Interviewer: What chemical problem does this site pose for a binder?

Designer: It mixes greasy and charged groups. Isoleucines, a phenylalanine and a proline lie among arginines, lysines and a glutamate, so a binder has to cover nonpolar surface without stranding charges away from water. The target is a polymerase nucleotidyl transferase domain-containing protein from Spirochaetota, and the binder is a nanobody. Every structure and outcome here is computed rather than measured.

Interviewer: The target sequence is: MDPAVSYFSTLLRKKLSSNLKEVMLFGSRAREDHHEGSDYDFLIILDRKNKDIIKLIREIEIDFLNKYDTVSASIIYDESEWEKRKTFPIGINILREGKKI

The starting nanobody is: QVQLQESGGGLVQAGGSLRLSCAASAAFFSSLNFGWYRQAPGKERAAAAAAASDGSTNAADSVKGRFTISRDNAKNTVYLQMNSLKPEDTAVYYCAADSVYDPDAFYWGQGTQVTVSS

The two are predicted to dock like this:
């Protein structure tokens, strides 16, 4: 597993604990058709979504940028939002190409 | 603020081809993800193909190799090329769009009928 992905996943699990239901990598990094400067695209599924949790995730993204000099971008849903979005264009792409991390 | 209008449906014999178009009125067309969905009589609406804003595409297993989604940012148009059509492809086909940056932004077209005769 890419060390940057492992770091992101480990930090998310540490900070969010049981509130983190799933984290997935998608996009060019998951397809392995990226270039060196490509963003990391993450899907984060939470038990409970609120502004404090979102702020914490944004802080993790800043830490990621500082450590790896590469942008990470996260889509953040709770479980009910994800069930709806699975059938939307974004959800179809993630389900096809995404990797659980 | 995003309006989607499908066209290109019609009656075609099995084994034939059709090309559907989805014209989008959107200032930020290149940042949207698009999908083609279909609803056969008595069935739930299901995804057929999707194109992400980064240019990647996906197709449902039932249509993989036969249907190809593409987009033309200059014309604000998304296409579905349907080849080797089968009677089970008969459905109303809908264009849809969403954005990774606004998870509440989701847009449907009105639909276009495709009928494949045996």
């Amino acid at each position: 597993m890419d060390p940057a992905v492992s770091y992101f996943s480990t930090l998310l699990r540490k900070k969010l604990s049981s509130n983190l239901k799933e984290v997935m990598l998608f996009g060019s990094r998951a397809r392995e058709d990226h270039h060196e400067g490509s963003d990391y695209d993450f899907l984060i599924i939470l038990d409970r979504k609120n502004k404090d949790i979102i702020k914490l995730i944004r802080e993790i993204e800043i830490d990621f940028l500082n450590k790896y000099d590469t942008v990470s971008a996260s889509i953040i849903y709770d479980e009910s939002e994800w069930e709806k979005r699975k059938t939307f264009p974004i959800g179809i792409n993630i389900l096809r190409e995404g990797k659980k991390i | 603020q995003v309006q989607l209008q499908e066209s290109g449906g019609g009656l075609v014999q099995a084994g034939g081809s059709l090309r559907l178009s989805c014209a989008a009125s959107a200032a930020f067309f290149s940042s949207l993800n698009f999908g083609w969905y279909r609803q056969a009589p008595g069935k739930e609406r299901a995804a057929a193909a999707a194109a992400a804003s980064d240019g990647s595409t996906n197709a449902a297993d039932s249509v993989k190799g036969r249907f190809t989604i593409s987009r033309d940012n200059a014309k604000n148009t998304v296409y579905l090329q349907m080849n080797s059509l089968k009677p089970e492809d008969t459905a109303v086909y809908y264009c849809a769009a969403d954005s990774v940056y606004d998870p509440d932004a989701f847009y449907w077209g009105q639909g276009t009928q495709v009928t494949v005769s045996s």

Numbering runs sequentially along each chain, with no antibody scheme. What do D98E and F106L do together in the binder's CDR3 loop?

Designer: They are predicted to boost binding greatly, and this mutant becomes the running best. The starting nanobody has no reliable placement on the target. Now E98 forms a salt bridge with target R85, lies against F88, P89 and I90, and hydrogen-bonds to the I90 backbone. Binder L106 rests on target K84, R85 and F88. Glutamate's extra methylene may let it reach both polar partners, but neither change can take the credit alone.

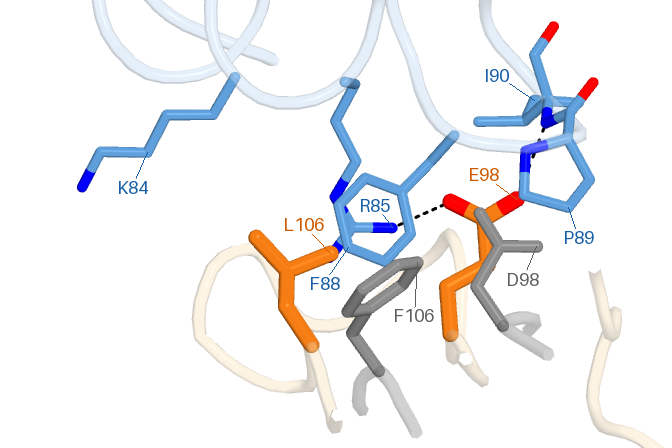
D98E and F106L with target K84, R85, F88, P89 and I90, showing old side chains in gray, new ones in orange and target residues in blue. Here and below, any dashes link polar atoms that lie close in one sampled model; the description keeps to bonds found in a majority of the models.

Interviewer: What about E98L with A105G, also in CDR3?

Designer: That pair is expected to reduce affinity sharply, so the running best stands. The nanobody no longer settles into a credible pose. Leucine cannot make the salt bridge to target R85 or the side-chain hydrogen bond to I90, whereas binder A105 only grazes R85 to begin with. I suspect the lost glutamate, though glycine could also loosen the loop.

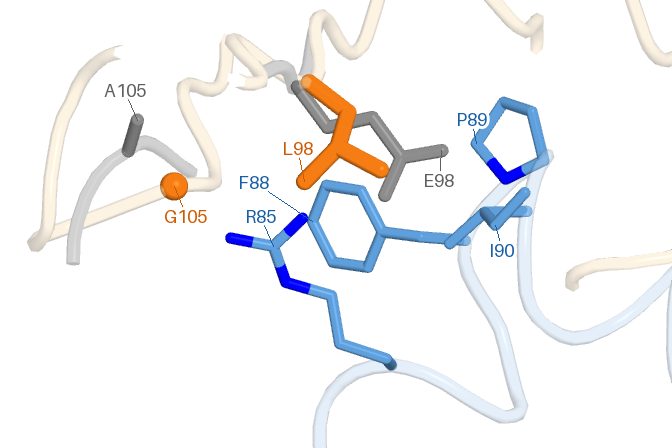
E98L and A105G laid onto the earlier design's pose, with target R85, F88, P89 and I90.

Interviewer: How does N58W in CDR2 fare alongside A105D?

Designer: The mutant is predicted to be neutral and is not kept. Binder N58 lies against target R96, and tryptophan extends that contact to I92. D105 only brushes target R85, as alanine does, and forms no salt bridge. Meanwhile binder L106 loses its contact with target K84.

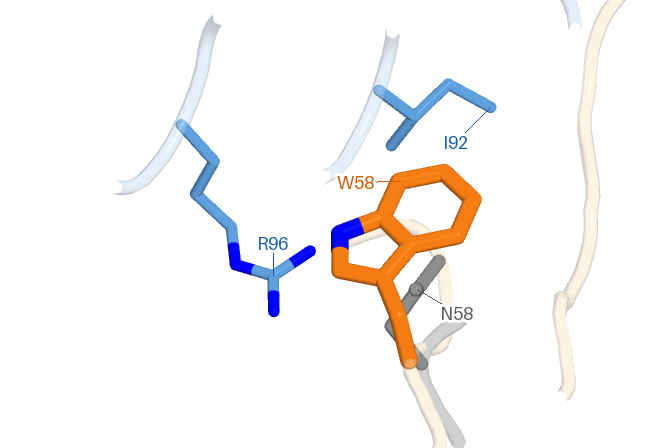
N58W with target I92 and R96.

Interviewer: And Y107I, in CDR3?

Designer: It is predicted to be strongly deleterious, so tyrosine stays. Y107 makes only glancing contact with target F88, yet the isoleucine mutant has no dependable pose. That contact doesn't explain so large an effect. Perhaps tyrosine supports the loop's shape in a way that a beta-branched residue cannot.

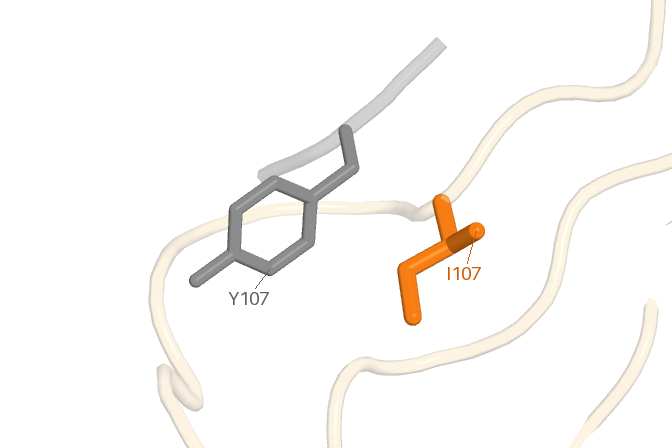
Y107I, with no target residue close enough to be drawn.

Interviewer: What does N58L do by itself?

Designer: Affinity is expected to stay about the same, and asparagine remains. Like tryptophan, leucine keeps the contact with target R96 and adds I92. Covering more nonpolar surface here seems to earn little.

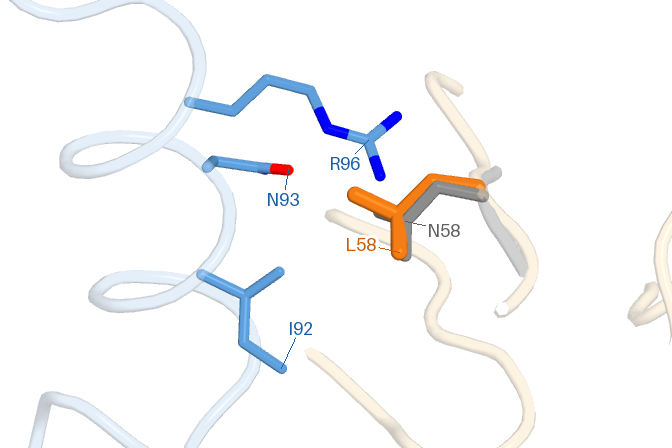
N58L with target I92, N93 and R96.

Interviewer: Suppose CDR3 takes Y101S and L106I.

Designer: Together they are predicted to diminish binding, and both are dropped. Y101 leans on target I75, while serine finds no lasting contact. Isoleucine at 106 retains target R85 and F88 but loses K84. A new hydrogen bond from binder S56 to target N93 apparently doesn't compensate. Either loss of packing could be responsible.

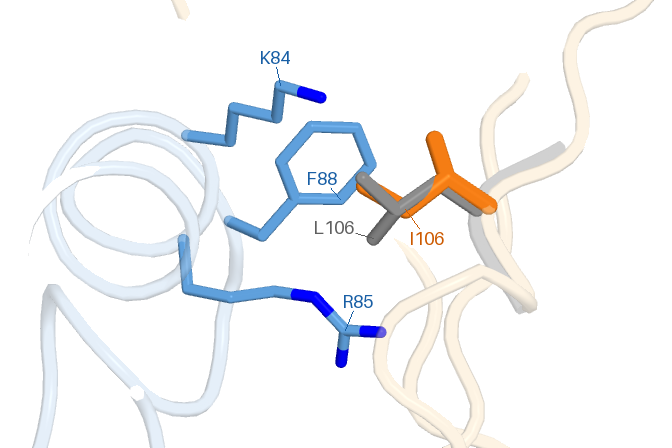
L106I with target K84, R85 and F88.

Interviewer: What happens with P103A in the same loop?

Designer: The prediction is neutral, leaving the running best as it is. Proline touches target E81, and its backbone hydrogen-bonds to R85. Alanine preserves both contacts and adds target Y77. A backbone bond needs no particular side chain, which may explain the tolerance.

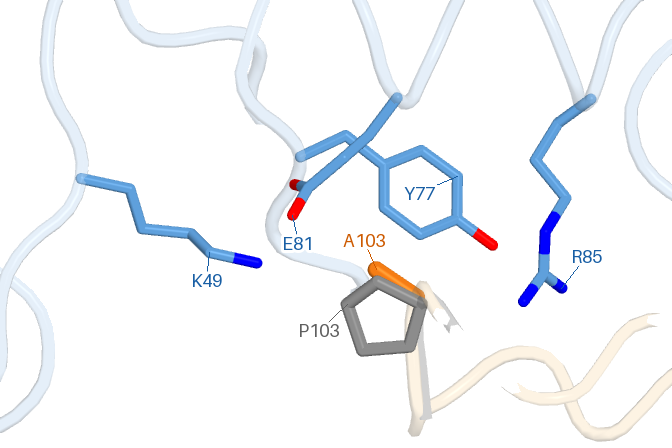
P103A with target K49, Y77, E81 and R85.

Interviewer: And A52L, in CDR2?

Designer: This change is expected to enhance affinity, and it joins the running best. Alanine has no consistent contact with the target, but leucine reaches N93. Binder N58 also gains a hydrogen bond to target R96. The longer side chain plausibly fills space beside that target helix.

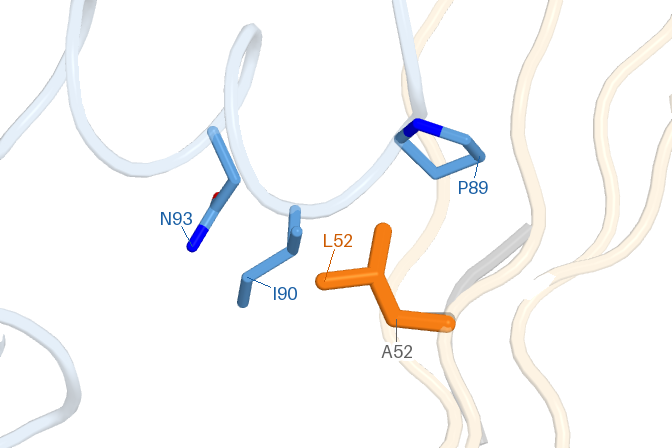
A52L with target P89, I90 and N93.

Interviewer: On that background, what comes of A105G with L106F?

Designer: Predicted binding is essentially unchanged, and neither is carried forward. Phenylalanine covers target K84, R85 and F88 as leucine does, and glycine, like alanine, skims R85. Elsewhere, binder L52 gains target P89, and the V100 backbone bonds to R85. Against that, binder Y37 loses its packing with target T87, P103 loses E81, and N58 loses its hydrogen bond to R96. These shifts may cancel.

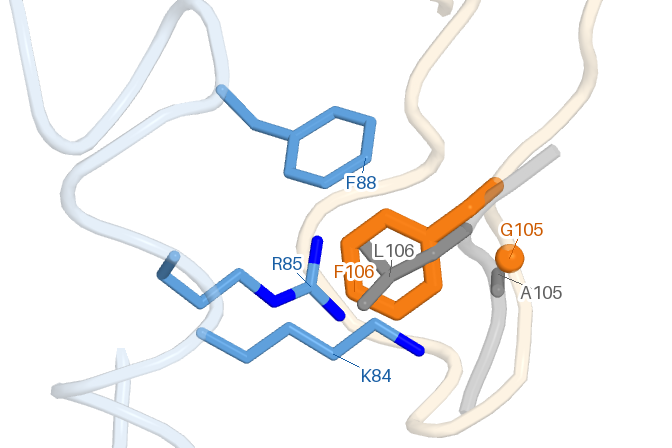
L106F and A105G with target K84, R85 and F88.

Interviewer: What about L106G?

Designer: It is predicted to diminish binding severely, so leucine stays. Where leucine sits against target K84, R85 and F88, glycine hardly reaches the latter two. Binder Y101 loses target I75, the N58 hydrogen bond to R96 goes, and binder K64 approaches the similarly charged R96. New contacts from binder P103 to target Y77 and from the A105 backbone to R85 don't appear to make up for it. Position 106 probably needs nonpolar bulk to seat the loop.

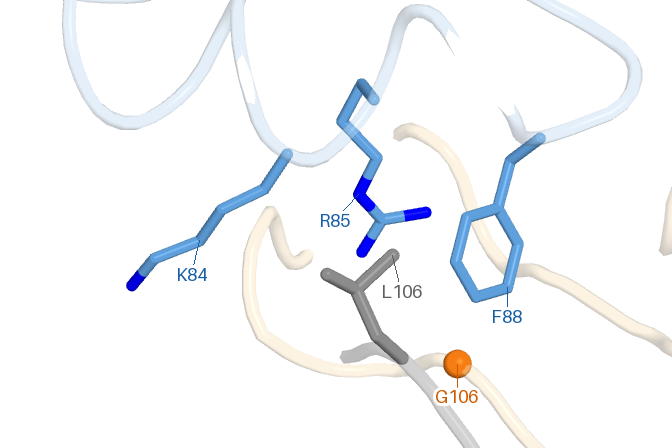
L106G with target K84, R85 and F88.

Interviewer: How do L52M and P103A behave together?

Designer: They are expected to leave affinity much as it is, and are not adopted. Methionine trades leucine's contact with target N93 for P89 and I90, while binder N58 loses touch with target R96. A103 keeps target E81 and R85 and adds Y77. Position 52 may have more than one useful way to place a larger nonpolar side chain.

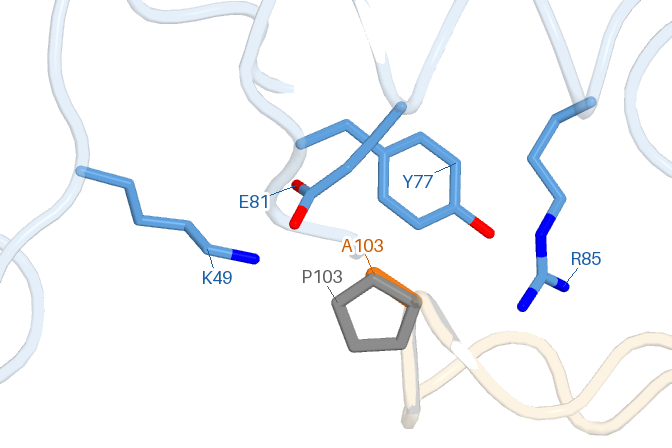
P103A, one change of this pair, with target K49, Y77, E81 and R85.

Interviewer: And P103A alone, with L52 in place?

Designer: Again it is predicted to be neutral, and proline remains. Both residues touch target E81 and make the backbone hydrogen bond to R85. The proline ring looks dispensable on either background.

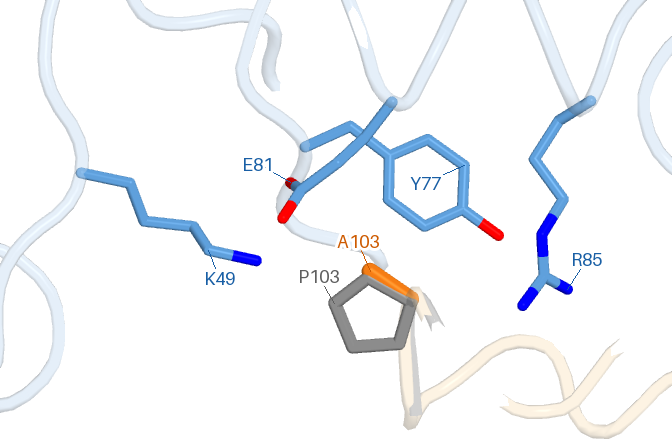
P103A beside target K49, Y77, E81 and R85.

Interviewer: What does L106F do alone?

Designer: It is expected to reduce affinity and is set aside. The ring meets the same target residues as leucine, K84, R85 and F88. Binder N58 loses its hydrogen bond to target R96, but that also happens in neutral mutants, so the contacts don't settle the cause. Since L106F with A105G is predicted to be neutral, a neighboring glycine may help the loop accommodate the ring.

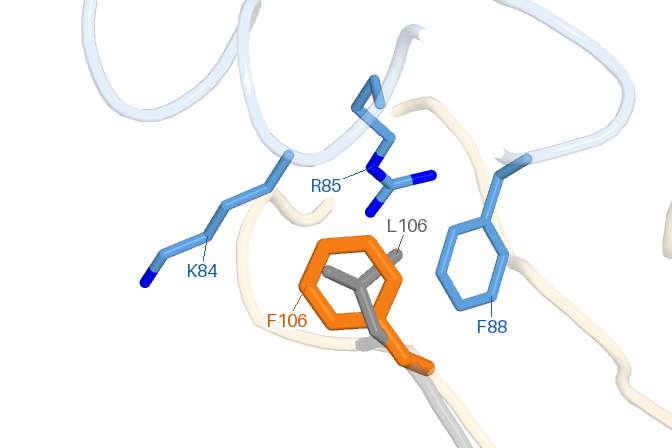
L106F with target K84, R85 and F88.

Interviewer: How about S99I, in CDR3?

Designer: No real change in binding is predicted, so it isn't kept. Serine and isoleucine both hydrogen-bond to target R85 through the backbone, and binder A105 gains a backbone bond to that arginine too. The serine hydroxyl seems unnecessary.

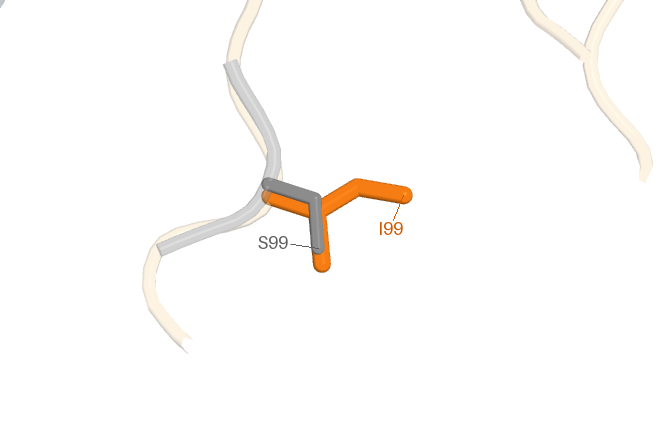
S99I, with no target residue near enough to be shown.

Interviewer: And S99D?

Designer: Aspartate is predicted to be beneficial, making this the running best. The backbone hydrogen bond to target R85 persists and nothing new appears, so the contacts don't account for the gain. The negative charge, which serine and isoleucine both lack, might attract the site's basic residues from a distance or steady the loop.

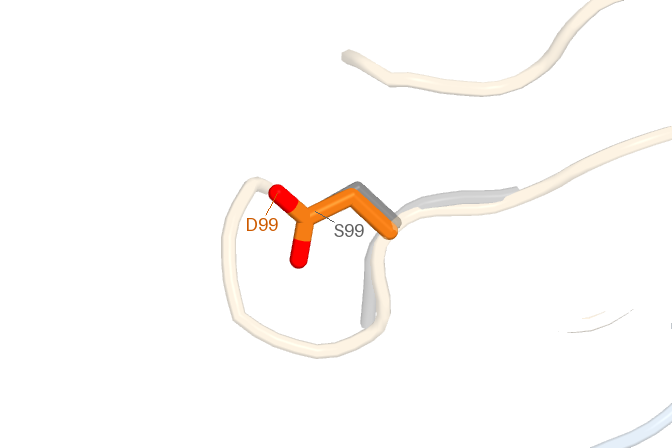
S99D, with no target residue near enough to be shown.

Interviewer: What is the effect of N33V, in CDR1?

Designer: A large reduction in affinity is expected, and asparagine stays. Both residues lie against target P89. With valine, though, binder E98 loses its contact with that proline, and framework Y37 gains one. The branched side chain may disturb how E98 sits, although that is a modest rearrangement for such a large effect.

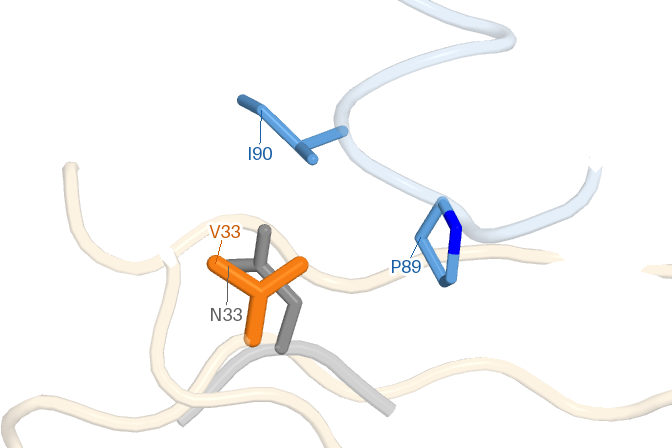
N33V with target P89 and I90.

Interviewer: What does N58E give?

Designer: It is predicted to be neutral, so the running best holds. Asparagine here simply rests against target R96. Glutamate keeps that contact, adds a salt bridge to R96, and both touches and hydrogen-bonds to target N93. The cost of taking water away from the charges may offset what those bonds provide.

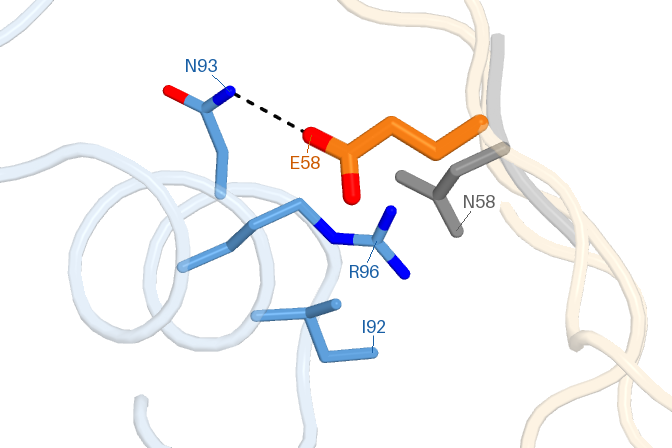
N58E with target I92, N93 and R96.

Interviewer: And V100L, in CDR3?

Designer: That change is predicted to be deleterious, and valine is retained. Both residues nestle against target I75 and I90 and make a backbone hydrogen bond to Y77, so the contacts offer no explanation. Valine's compact shape may fit better, or its preference for an extended backbone may suit bonding to the target strand.

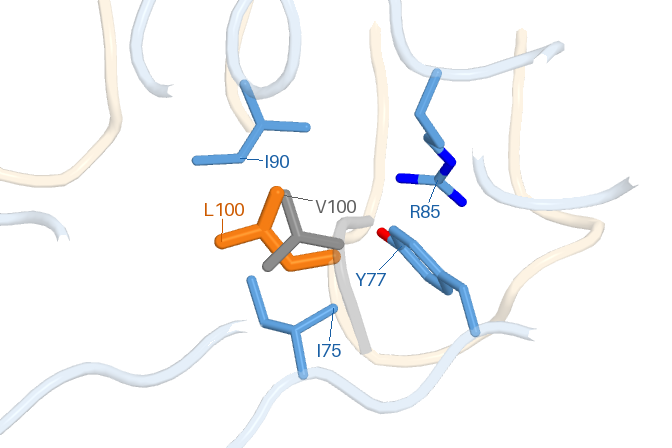
V100L with target I75, Y77, R85 and I90.

Interviewer: Which design comes out best overall?

Designer: The one carrying A52L, D98E, S99D and F106L. It has a confidently modelled interface and is predicted to bind far better than the start. Its sequence is: QVQLQESGGGLVQAGGSLRLSCAASAAFFSSLNFGWYRQAPGKERAAAAAALSDGSTNAADSVKGRFTISRDNAKNTVYLQMNSLKPEDTAVYYCAAEDVYDPDALYWGQGTQVTVSS

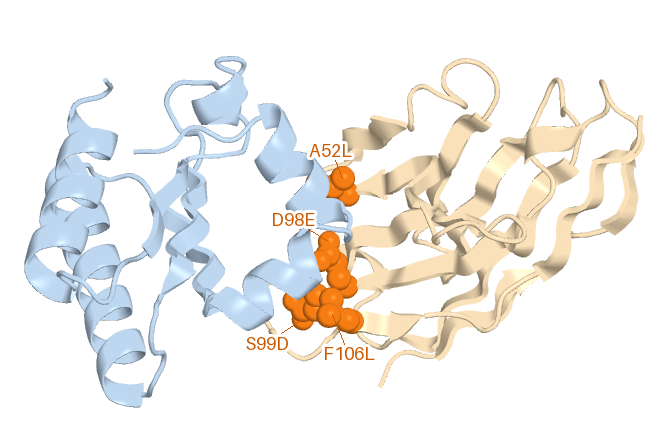
The whole final complex, with the target in pale blue, the binder in pale orange and side chains that differ from the start as orange spheres.

Interviewer: So what does this target want from a binder?

Designer: The predictions favor a CDR3 organized around target R85 and the nonpolar run of F88, P89 and I90. Glutamate at binder 98 engages both, though its contribution is never isolated, and the backbones of binder 99, 102 and 103 also bond to R85. They favor leucine at 106, aspartate at 99 and compact valine at 100, with Y101 beside it on target I75. Outside CDR3, they favor asparagine at 33 and a larger nonpolar residue such as leucine at 52. Binder A50, Y37 and W108 complete the surface against target P89, T87 and F88, respectively.

The predictions argue against glycine at 106, or phenylalanine there without glycine at 105, and against valine at 33, leucine at 100 and isoleucine at 107. The pairs containing E98L and Y101S are disfavored too. Binder positions 58 and 103 tolerate the substitutions tried, but extra contacts there bring no predicted gain in binding.